# Mutating a minibinder against a methyl-accepting chemotaxis protein

The target was a methyl-accepting chemotaxis protein from Lachnobacterium bovis, or possibly one domain of it.

Target sequence: MNLIAVMKEVIDISSGAISDVHNLITSSEKMEEQFKEIAKIYEEFQTGFEEIQEATQSIIGVANQTNLLALNASIEAARAGEHGKGFAVVADEVTKLSIDIKELVGNINKSMDGLQHSSELLASSIDAAKIGP

Starting minibinder: SPPPPPPTPEQREEFLRIAEAFIEFAEAEMRDQGFSDEEIAEKAELLREMLRRAVDSESYREYLAEQ

Predicted complex (target, then binder):
């Protein structure tokens, strides 16, 4: 066995290992940048959730005000007797639509709770990946 | 059971006429509560859109079928 040939093989292996370490460092730096980008997207999701919650609260407020207007209209219809029957029907339809709107908002809030939970699980998984090997 | 028939042209016209009266009532109520003219106009337009849809609602069609 030629000593020079063995030394060349050791040098080649060492050079390959040094190159692999450089590639791992580069990959690690790129991965860290990707985690920072994902964290920014997570914050954008949180802002979006807050905006949707504010919008749904506003919609409930409008529905409640509309329901009160319909209640007042029903009282006036009752005072008009036979002549108020058509007005009472219209007021009843407004009430039913207001109830349907509140139910839809309830479904939106339930979906938002699910998305918030999924977003929290994602954030937790990302933190675990940063801490792990 | 079969779905309720749509309103006749006469039934539709009567509903929409009464709907305009309802909107006028609602505008007066909002003014008495101190809402601004701009807010009243916005809410009245929302009510108008709701009532345009309500004339074709299953609920109203069922009501007509019982008359």
């Amino acid at each position: 066995m030629n000593l020079i040939a063995v030394m060349k093989e050791v040098i080649d292996i060492s050079s390959g290992a040094i190159s692999d370490v450089h590639n791992l460092i580069t990959s690690s730096e790129k991965m860290e940048e990707q985690f920072k980008e994902i964290a920014k997207i997570y914050e954008e999701f949180q802002t979006g959730f807050e905006e949707i919650q504010e919008a749904t609260q506003s919609i409930i407020g409008v529905a409640n005000q509309t329901n009160l207007l319909a209640l007042n209209a029903s009282i006036e219809a009752a005072r008009a007797g036979e002549h108020g029957k058509g007005f009472a029907v219209v007021a009843d339809e407004v009430t039913k639509l207001s109830i349907d709107i509140k139910e839809l908002v309830g479904n939106i809030n339930k979906s938002m709770d699910g998305l918030q939970h999924s977003s929290e699980l994602l954030a937790s998984s990302i933190d675990a990946a940063k801490i792990g090997p | 059971s079969p779905p309720p028939p749509p309103p006749t042209p006469e039934q539709r016209e009567e509903f929409l006429r009464i709907a305009e009266a309802f909107i006028e009532f609602a505008e007066a109520e909002m003014r008495d509560q101190g809402f601004s003219d701009e807010e009243i106009a916005e809410k009245a337009e929302l009510l108008r859109e709701m009532l345009r849809r309500a004339v074709d609602s299953e609920s109203y069609r069922e009501y007509l079928a019982e008359q």

All structures and outcomes here were computed, so each change in binding is a prediction rather than a measurement.

1. The first design combined E29Q, in the binder's helix 1, with L46F, in helix 2, and was predicted to be advantageous. Q29 kept the glutamate's contact with target L69 and added a hydrogen bond to target N72. Where L46 had only grazed target V62, the larger phenylalanine settled against both V62 and I101. Either the new hydrogen bond or the fuller hydrophobic contact could have been responsible. This design became the template.

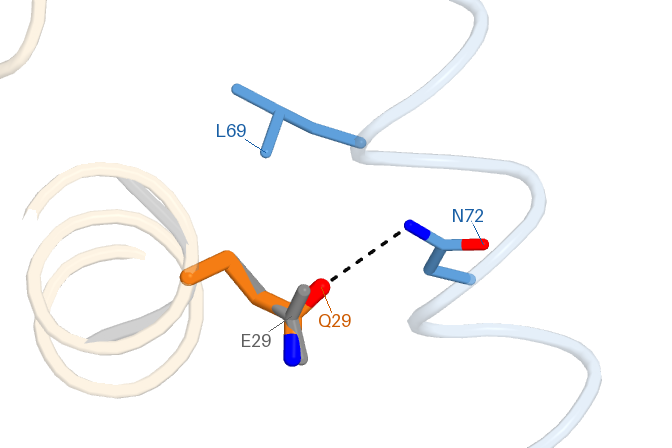
E29Q beside target L69 and N72, with the old side chain in gray, the new one in orange and target residues in blue. In every panel, a dashed line is a polar contact in that particular model; the text follows the consensus of the predictions, so the two can differ.

2. Together, K43E, M50T and S59E were predicted to be severely damaging, and no reliable bound structure emerged. In the template's helix 2, K43 hydrogen-bonded to target Q65 and M50 lay across target T66, L97 and I101; in helix 3, S59 hydrogen-bonded to target E93. Threonine probably lacked methionine's reach, and a glutamate at 59 may have repelled E93, but the effects could not be separated.

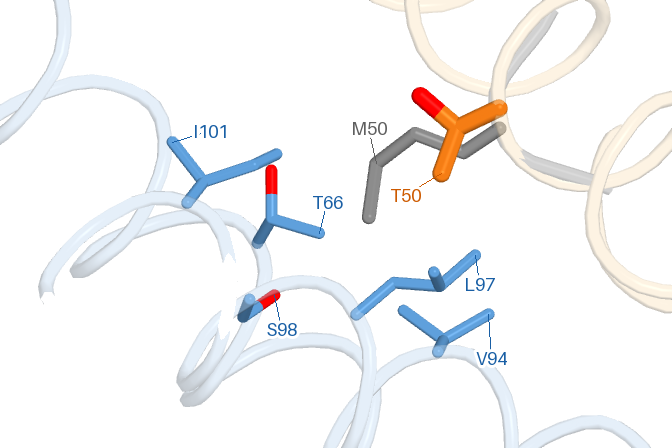
M50T overlaid on the template's pose, among target T66, V94, L97, S98 and I101.

3. S59R alone was predicted to be damaging. The arginine replaced serine's hydrogen bond with salt bridges to target E93 and D100, but it also lay against the positively charged target K96, and binder Y60 lost its backbone hydrogen bond to E93. Those costs apparently outweighed the new ion pairs, and the template kept its serine.

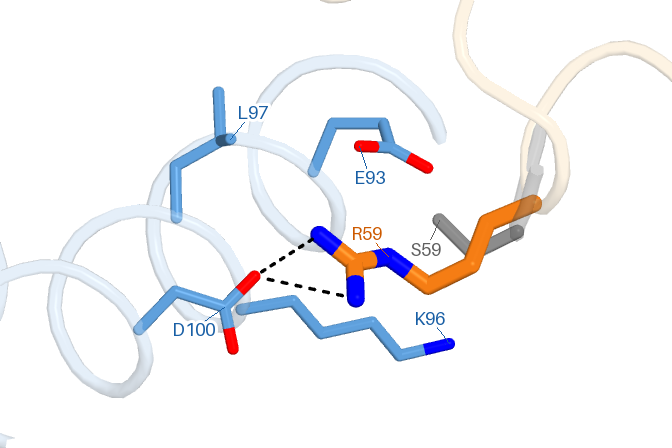
S59R with target E93, K96, L97 and D100.

4. A design carrying I18F, F46Y and L47V was predicted to be highly damaging, and could not be placed on the target with confidence. I18, in helix 1, had covered target G86, F87 and V90. In helix 2, F46 had rested on target V62 and I101, while L47 only brushed target T66 and V94. Extra bulk at 18 or a hydroxyl among nonpolar side chains at 46 were plausible causes, though neither was tested alone.

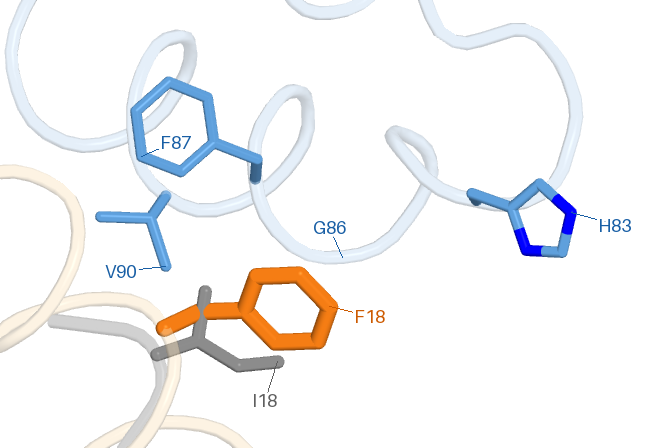
I18F superimposed on the template's pose, near target H83, G86, F87 and V90.

5. For A26Y, Q33T and S59D, the predicted effect was also severely damaging, with no dependable pose to inspect. In the template's helix 1, A26 sat against target L69 and Q33 made only glancing contact with target Q65. A tyrosine may have been too large for the alanine's space, and aspartate would have put a negative charge where S59 had bonded to target E93.

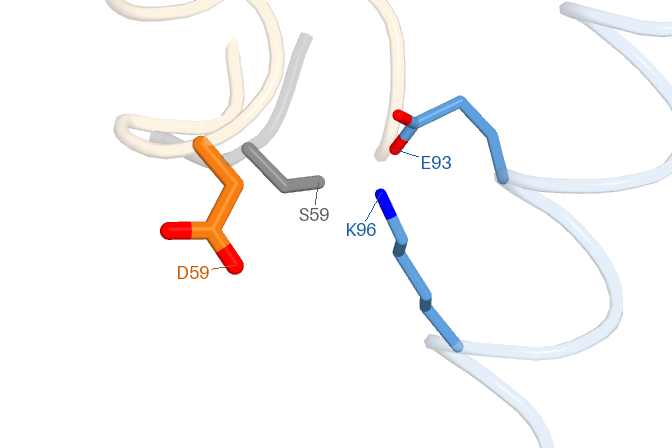
S59D laid onto the template's pose, beside target E93 and K96.

6. The combination of A19S, A21E and Y60M was predicted to be damaging. Position 19 lost its faint contact with target V90, while E21 leaned more fully on target F87, which binder I18 no longer reached. In helix 3, M60 met target V89 and V90 but lacked both the packing and the backbone hydrogen bond that Y60 had made with target E93. That loss may have contributed, and a new hydrogen bond from binder Q33 to target Q65 did not rescue the design.

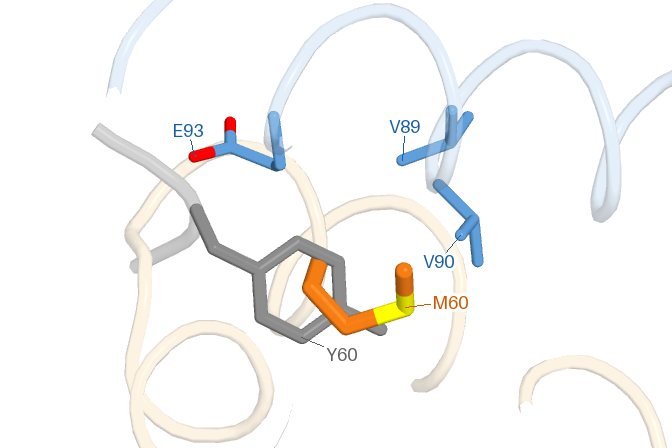
Y60M with target V89, V90 and E93.

7. The single mutation S59A was predicted to be severely damaging, leaving no trustworthy bound pose. Alanine removed only the hydroxyl of a residue that had hydrogen-bonded to target E93, which suggested that this small polar contact helped to anchor helix 3. It would also explain why arginine, which still engaged E93, had done less harm.

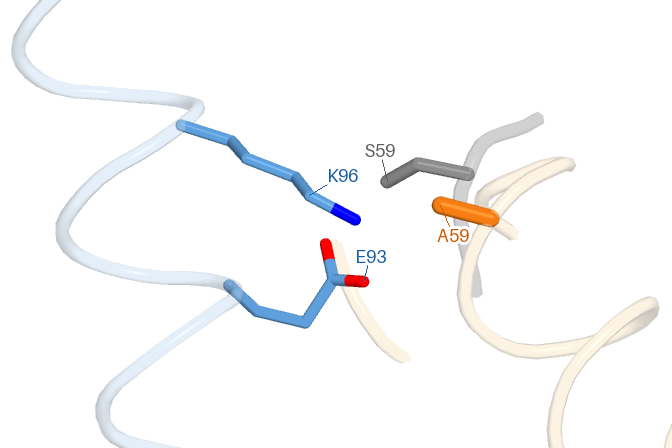
S59A next to target E93 and K96.

8. Pairing F22Y with F46W was predicted to be very damaging, and the binder's placement became uncertain. F22, in helix 1, had been surrounded by target A70, A73, F87, V90, A91 and V94, whose nonpolar side chains offered no partner for a tyrosine hydroxyl. Tryptophan might equally have been too bulky where F46 met target V62 and I101. Both phenylalanines stayed.

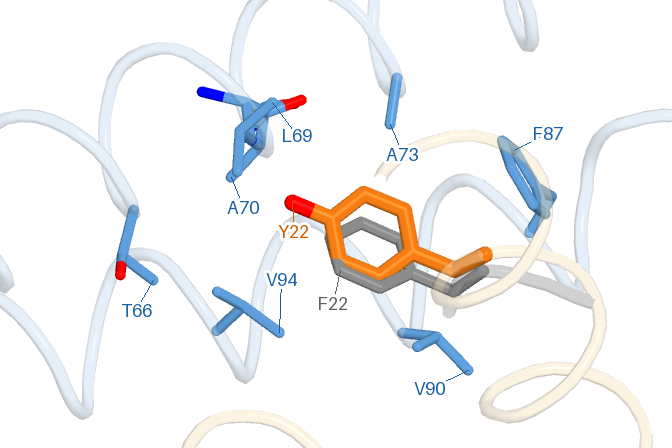
F22Y overlaid on the template's pose, with target residues including A70, A73, F87, V90 and V94.

9. M30L, in helix 1, was predicted to be advantageous. Methionine had rested on target L69, and leucine kept that contact while adding one with target Q65. The branched, less flexible side chain perhaps fitted better against these two residues, a helical turn apart. L30 joined Q29 and F46 in the new template.

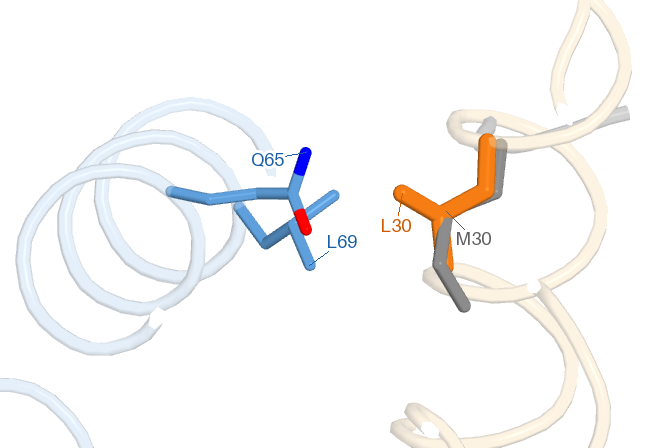
M30L beside target Q65 and L69.

10. In helix 3, Y63E was predicted to be severely damaging and yielded no credible complex. The tyrosine had lain against target V89. Glutamate offered a charge and much less nonpolar surface, so the likely cause was the loss of hydrophobic cover over that valine.

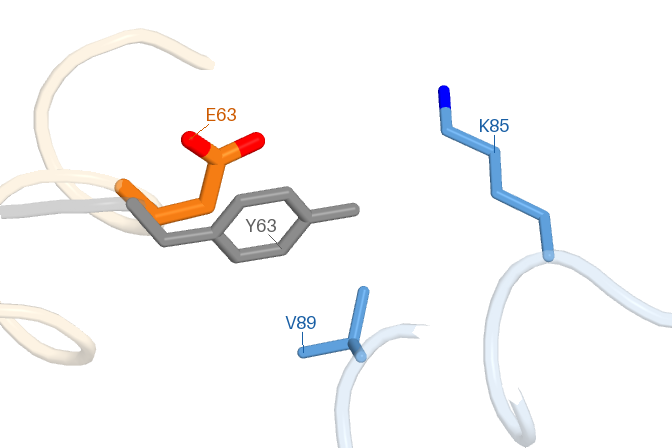
Y63E superimposed on the template's pose, near target K85 and V89.

11. A26V was predicted to be damaging. Valine touched target L69 just as alanine had, but the surrounding contacts shifted: binder F22 lost target V94, binder F25 lost target N72, and binder Q29 slipped off L69. New contacts from binder A21 to target F87, and from binder L47 and M50 to target V94, did not compensate. The larger side chain seemed to disturb the seating of helix 1.

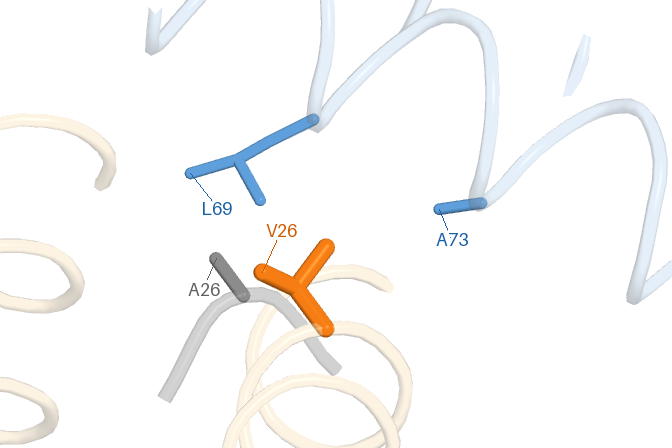
A26V with target L69 and A73.

12. Introducing A26Y with F46L was predicted to be highly damaging. Y26 reached target Q65 as well as L69, and residue 46 moved from target V62 to S58 and I59. Binder F22 traded target V94 for T66, binder F25 traded target E76 for L69, and binder I18 lost target V90. The binder appeared to have slid along the target helix, consistent with crowding at 26, although the smaller side chain at 46 may have shared the blame.

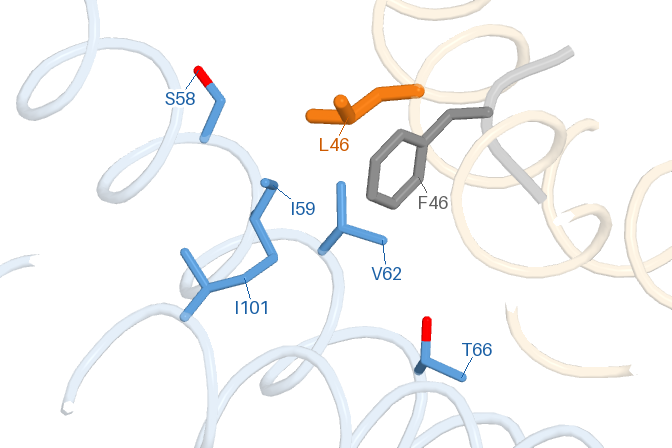
F46L among target S58, I59, V62, T66 and I101.

13. On its own, Y60R was predicted to be severely damaging. Tyrosine had lain over target V89 and E93, with a backbone hydrogen bond to the latter, whereas arginine made no lasting contact. Binder S59 also lost its bond to E93, and binder F35 came away from target Q65. As with Y60M, the result suggested that a flexible chain could not stand in for the ring, even one opposite in charge to E93.

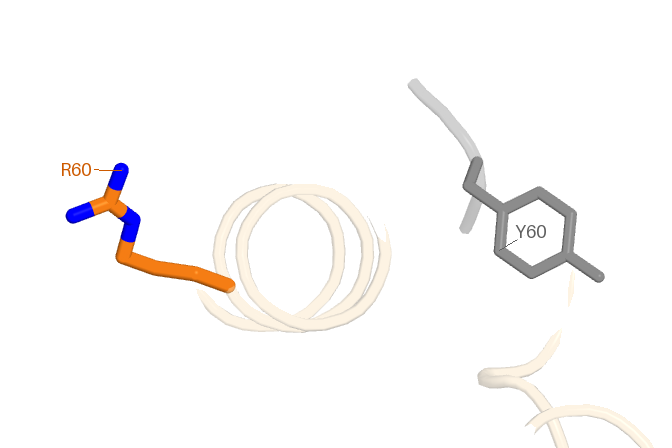
Y60R with the old binder laid onto the new pose, and no target residue close enough to be drawn.

14. The predicted effect of F25L, in helix 1, was strongly damaging. Phenylalanine had spanned target N72, A73, E76 and F87, but leucine reached only A73 and F87. Binder Q29 also lost its hold on target L69 and N72, and binder L30 lost target Q65. Hydrophobicity alone seemed insufficient here; the broad ring probably helped to position the next turn of the helix too.

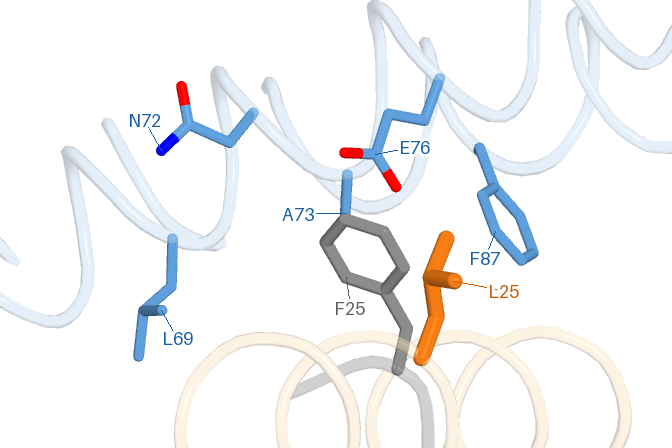
F25L with target L69, N72, A73, E76 and F87.

15. Taken together, I18E, F35K and E45R were predicted to be advantageous. E18 still lay on target G86 and F87 but gave up V90, K35 in the loop only skimmed target Q65 where phenylalanine had packed, and residue 45 in helix 2 had no stable target contact before or after. Elsewhere, binder A21 gained target F87, binder F22 gained target L69, and binder K43 added a hydrogen bond to target T66, while binder M50 lost target I101. The mutated residues' own contacts did not explain the improvement, which may have come from a small resettling of the binder. All three mutations entered the template.

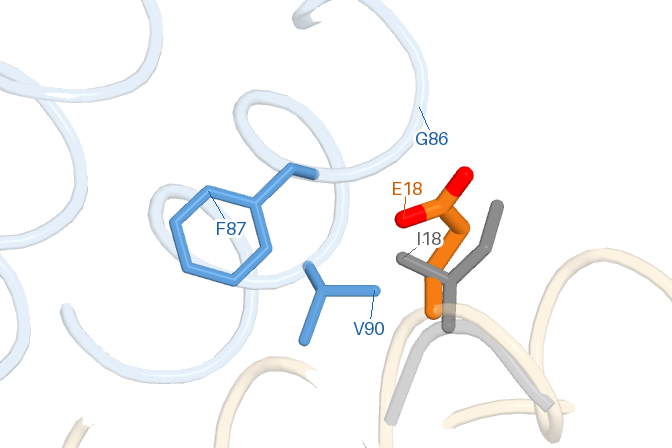
I18E beside target G86, F87 and V90.

16. K43T, L47I and S59R were jointly predicted to be tolerated, with essentially no change. The short T43 lost lysine's hydrogen bonds to target Q65 and T66, while I47 met T66 more fully, binder F46 gained target A63 and I101, and binder M50 gained target S98. R59 again formed a salt bridge with target E93 close to the like charge of K96, and binder F15, S57 and Y60 each lost an interaction with E93. Better packing along helix 2 may have offset the polar losses. The template was retained.

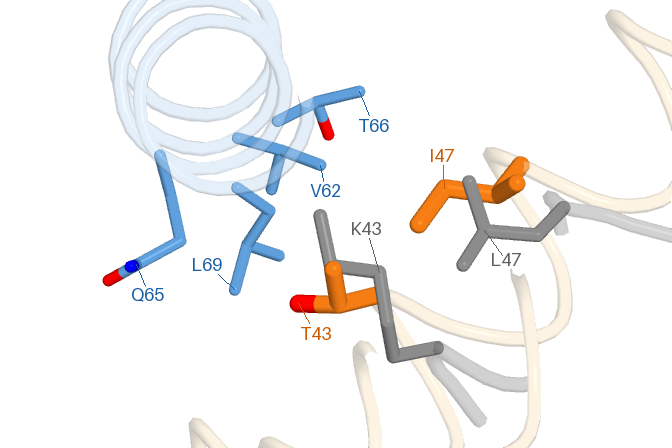
K43T and L47I with target V62, Q65, T66 and L69.

17. A design with E18N, A19P and Y63F was predicted to be severely damaging and gave no reliable pose. In the template, E18 had rested on target G86 and F87, A19 had grazed target V90, and Y63 had covered target V89. Proline was the natural suspect, since it would interrupt the backbone hydrogen bonding of helix 1, but the other two mutations could not be cleared.

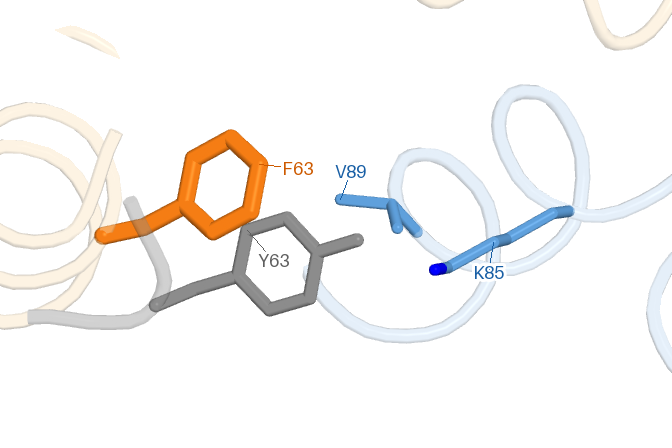
Y63F laid onto the template's pose, near target K85 and V89.

The best design overall was design 15, which carried I18E, E29Q, M30L, F35K, E45R and L46F. Together these were predicted to be strongly advantageous over the starting minibinder, and the interface was modelled with confidence.

Final sequence: SPPPPPPTPEQREEFLREAEAFIEFAEAQLRDQGKSDEEIAEKARFLREMLRRAVDSESYREYLAEQ

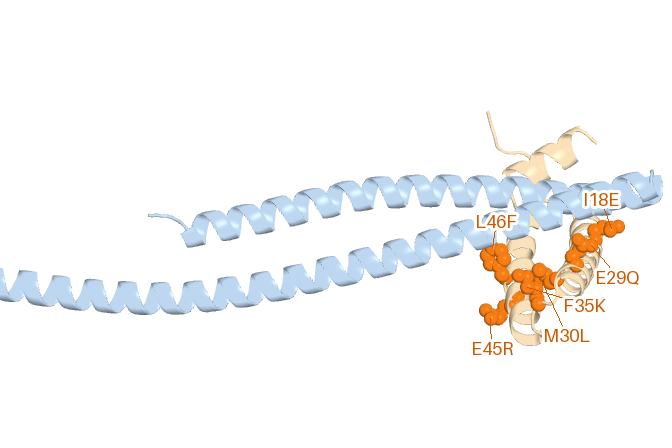
The whole final complex, with the target in pale blue, the binder in pale orange and the side chains that differ from the start as orange spheres.

Against this target, the predictions favored an aromatic core on binder helix 1, with F22 in the nonpolar patch around target A73, F87 and V90, and F25 reaching across to target N72 and E76. Near target L69 they preferred a small alanine at binder position 26 and leucine over methionine at 30. A neutral amide at 29, bonded to target N72, and a phenylalanine at 46, against target V62, were favored as a pair. Binder F15, M50 and L51 completed the hydrophobic surface, while K43 bonded to target Q65 and T66, though it was replaceable in one combination. Charged residues at 18, 35 and 45 were favored as a group.

Around helix 3, the best predicted interface had binder S57 and S59 hydrogen-bonding to target E93, and binder Y60 and Y63 lying over target V89. The predictions argued most directly against enlarging A26, shrinking F25, replacing S59 with alanine or arginine, and exchanging either of those tyrosines for a charged residue. Less certainly, because they appeared only in combinations, they also disfavored an acid at 59, a hydroxyl on the rings at 22 or 46, and a proline within helix 1.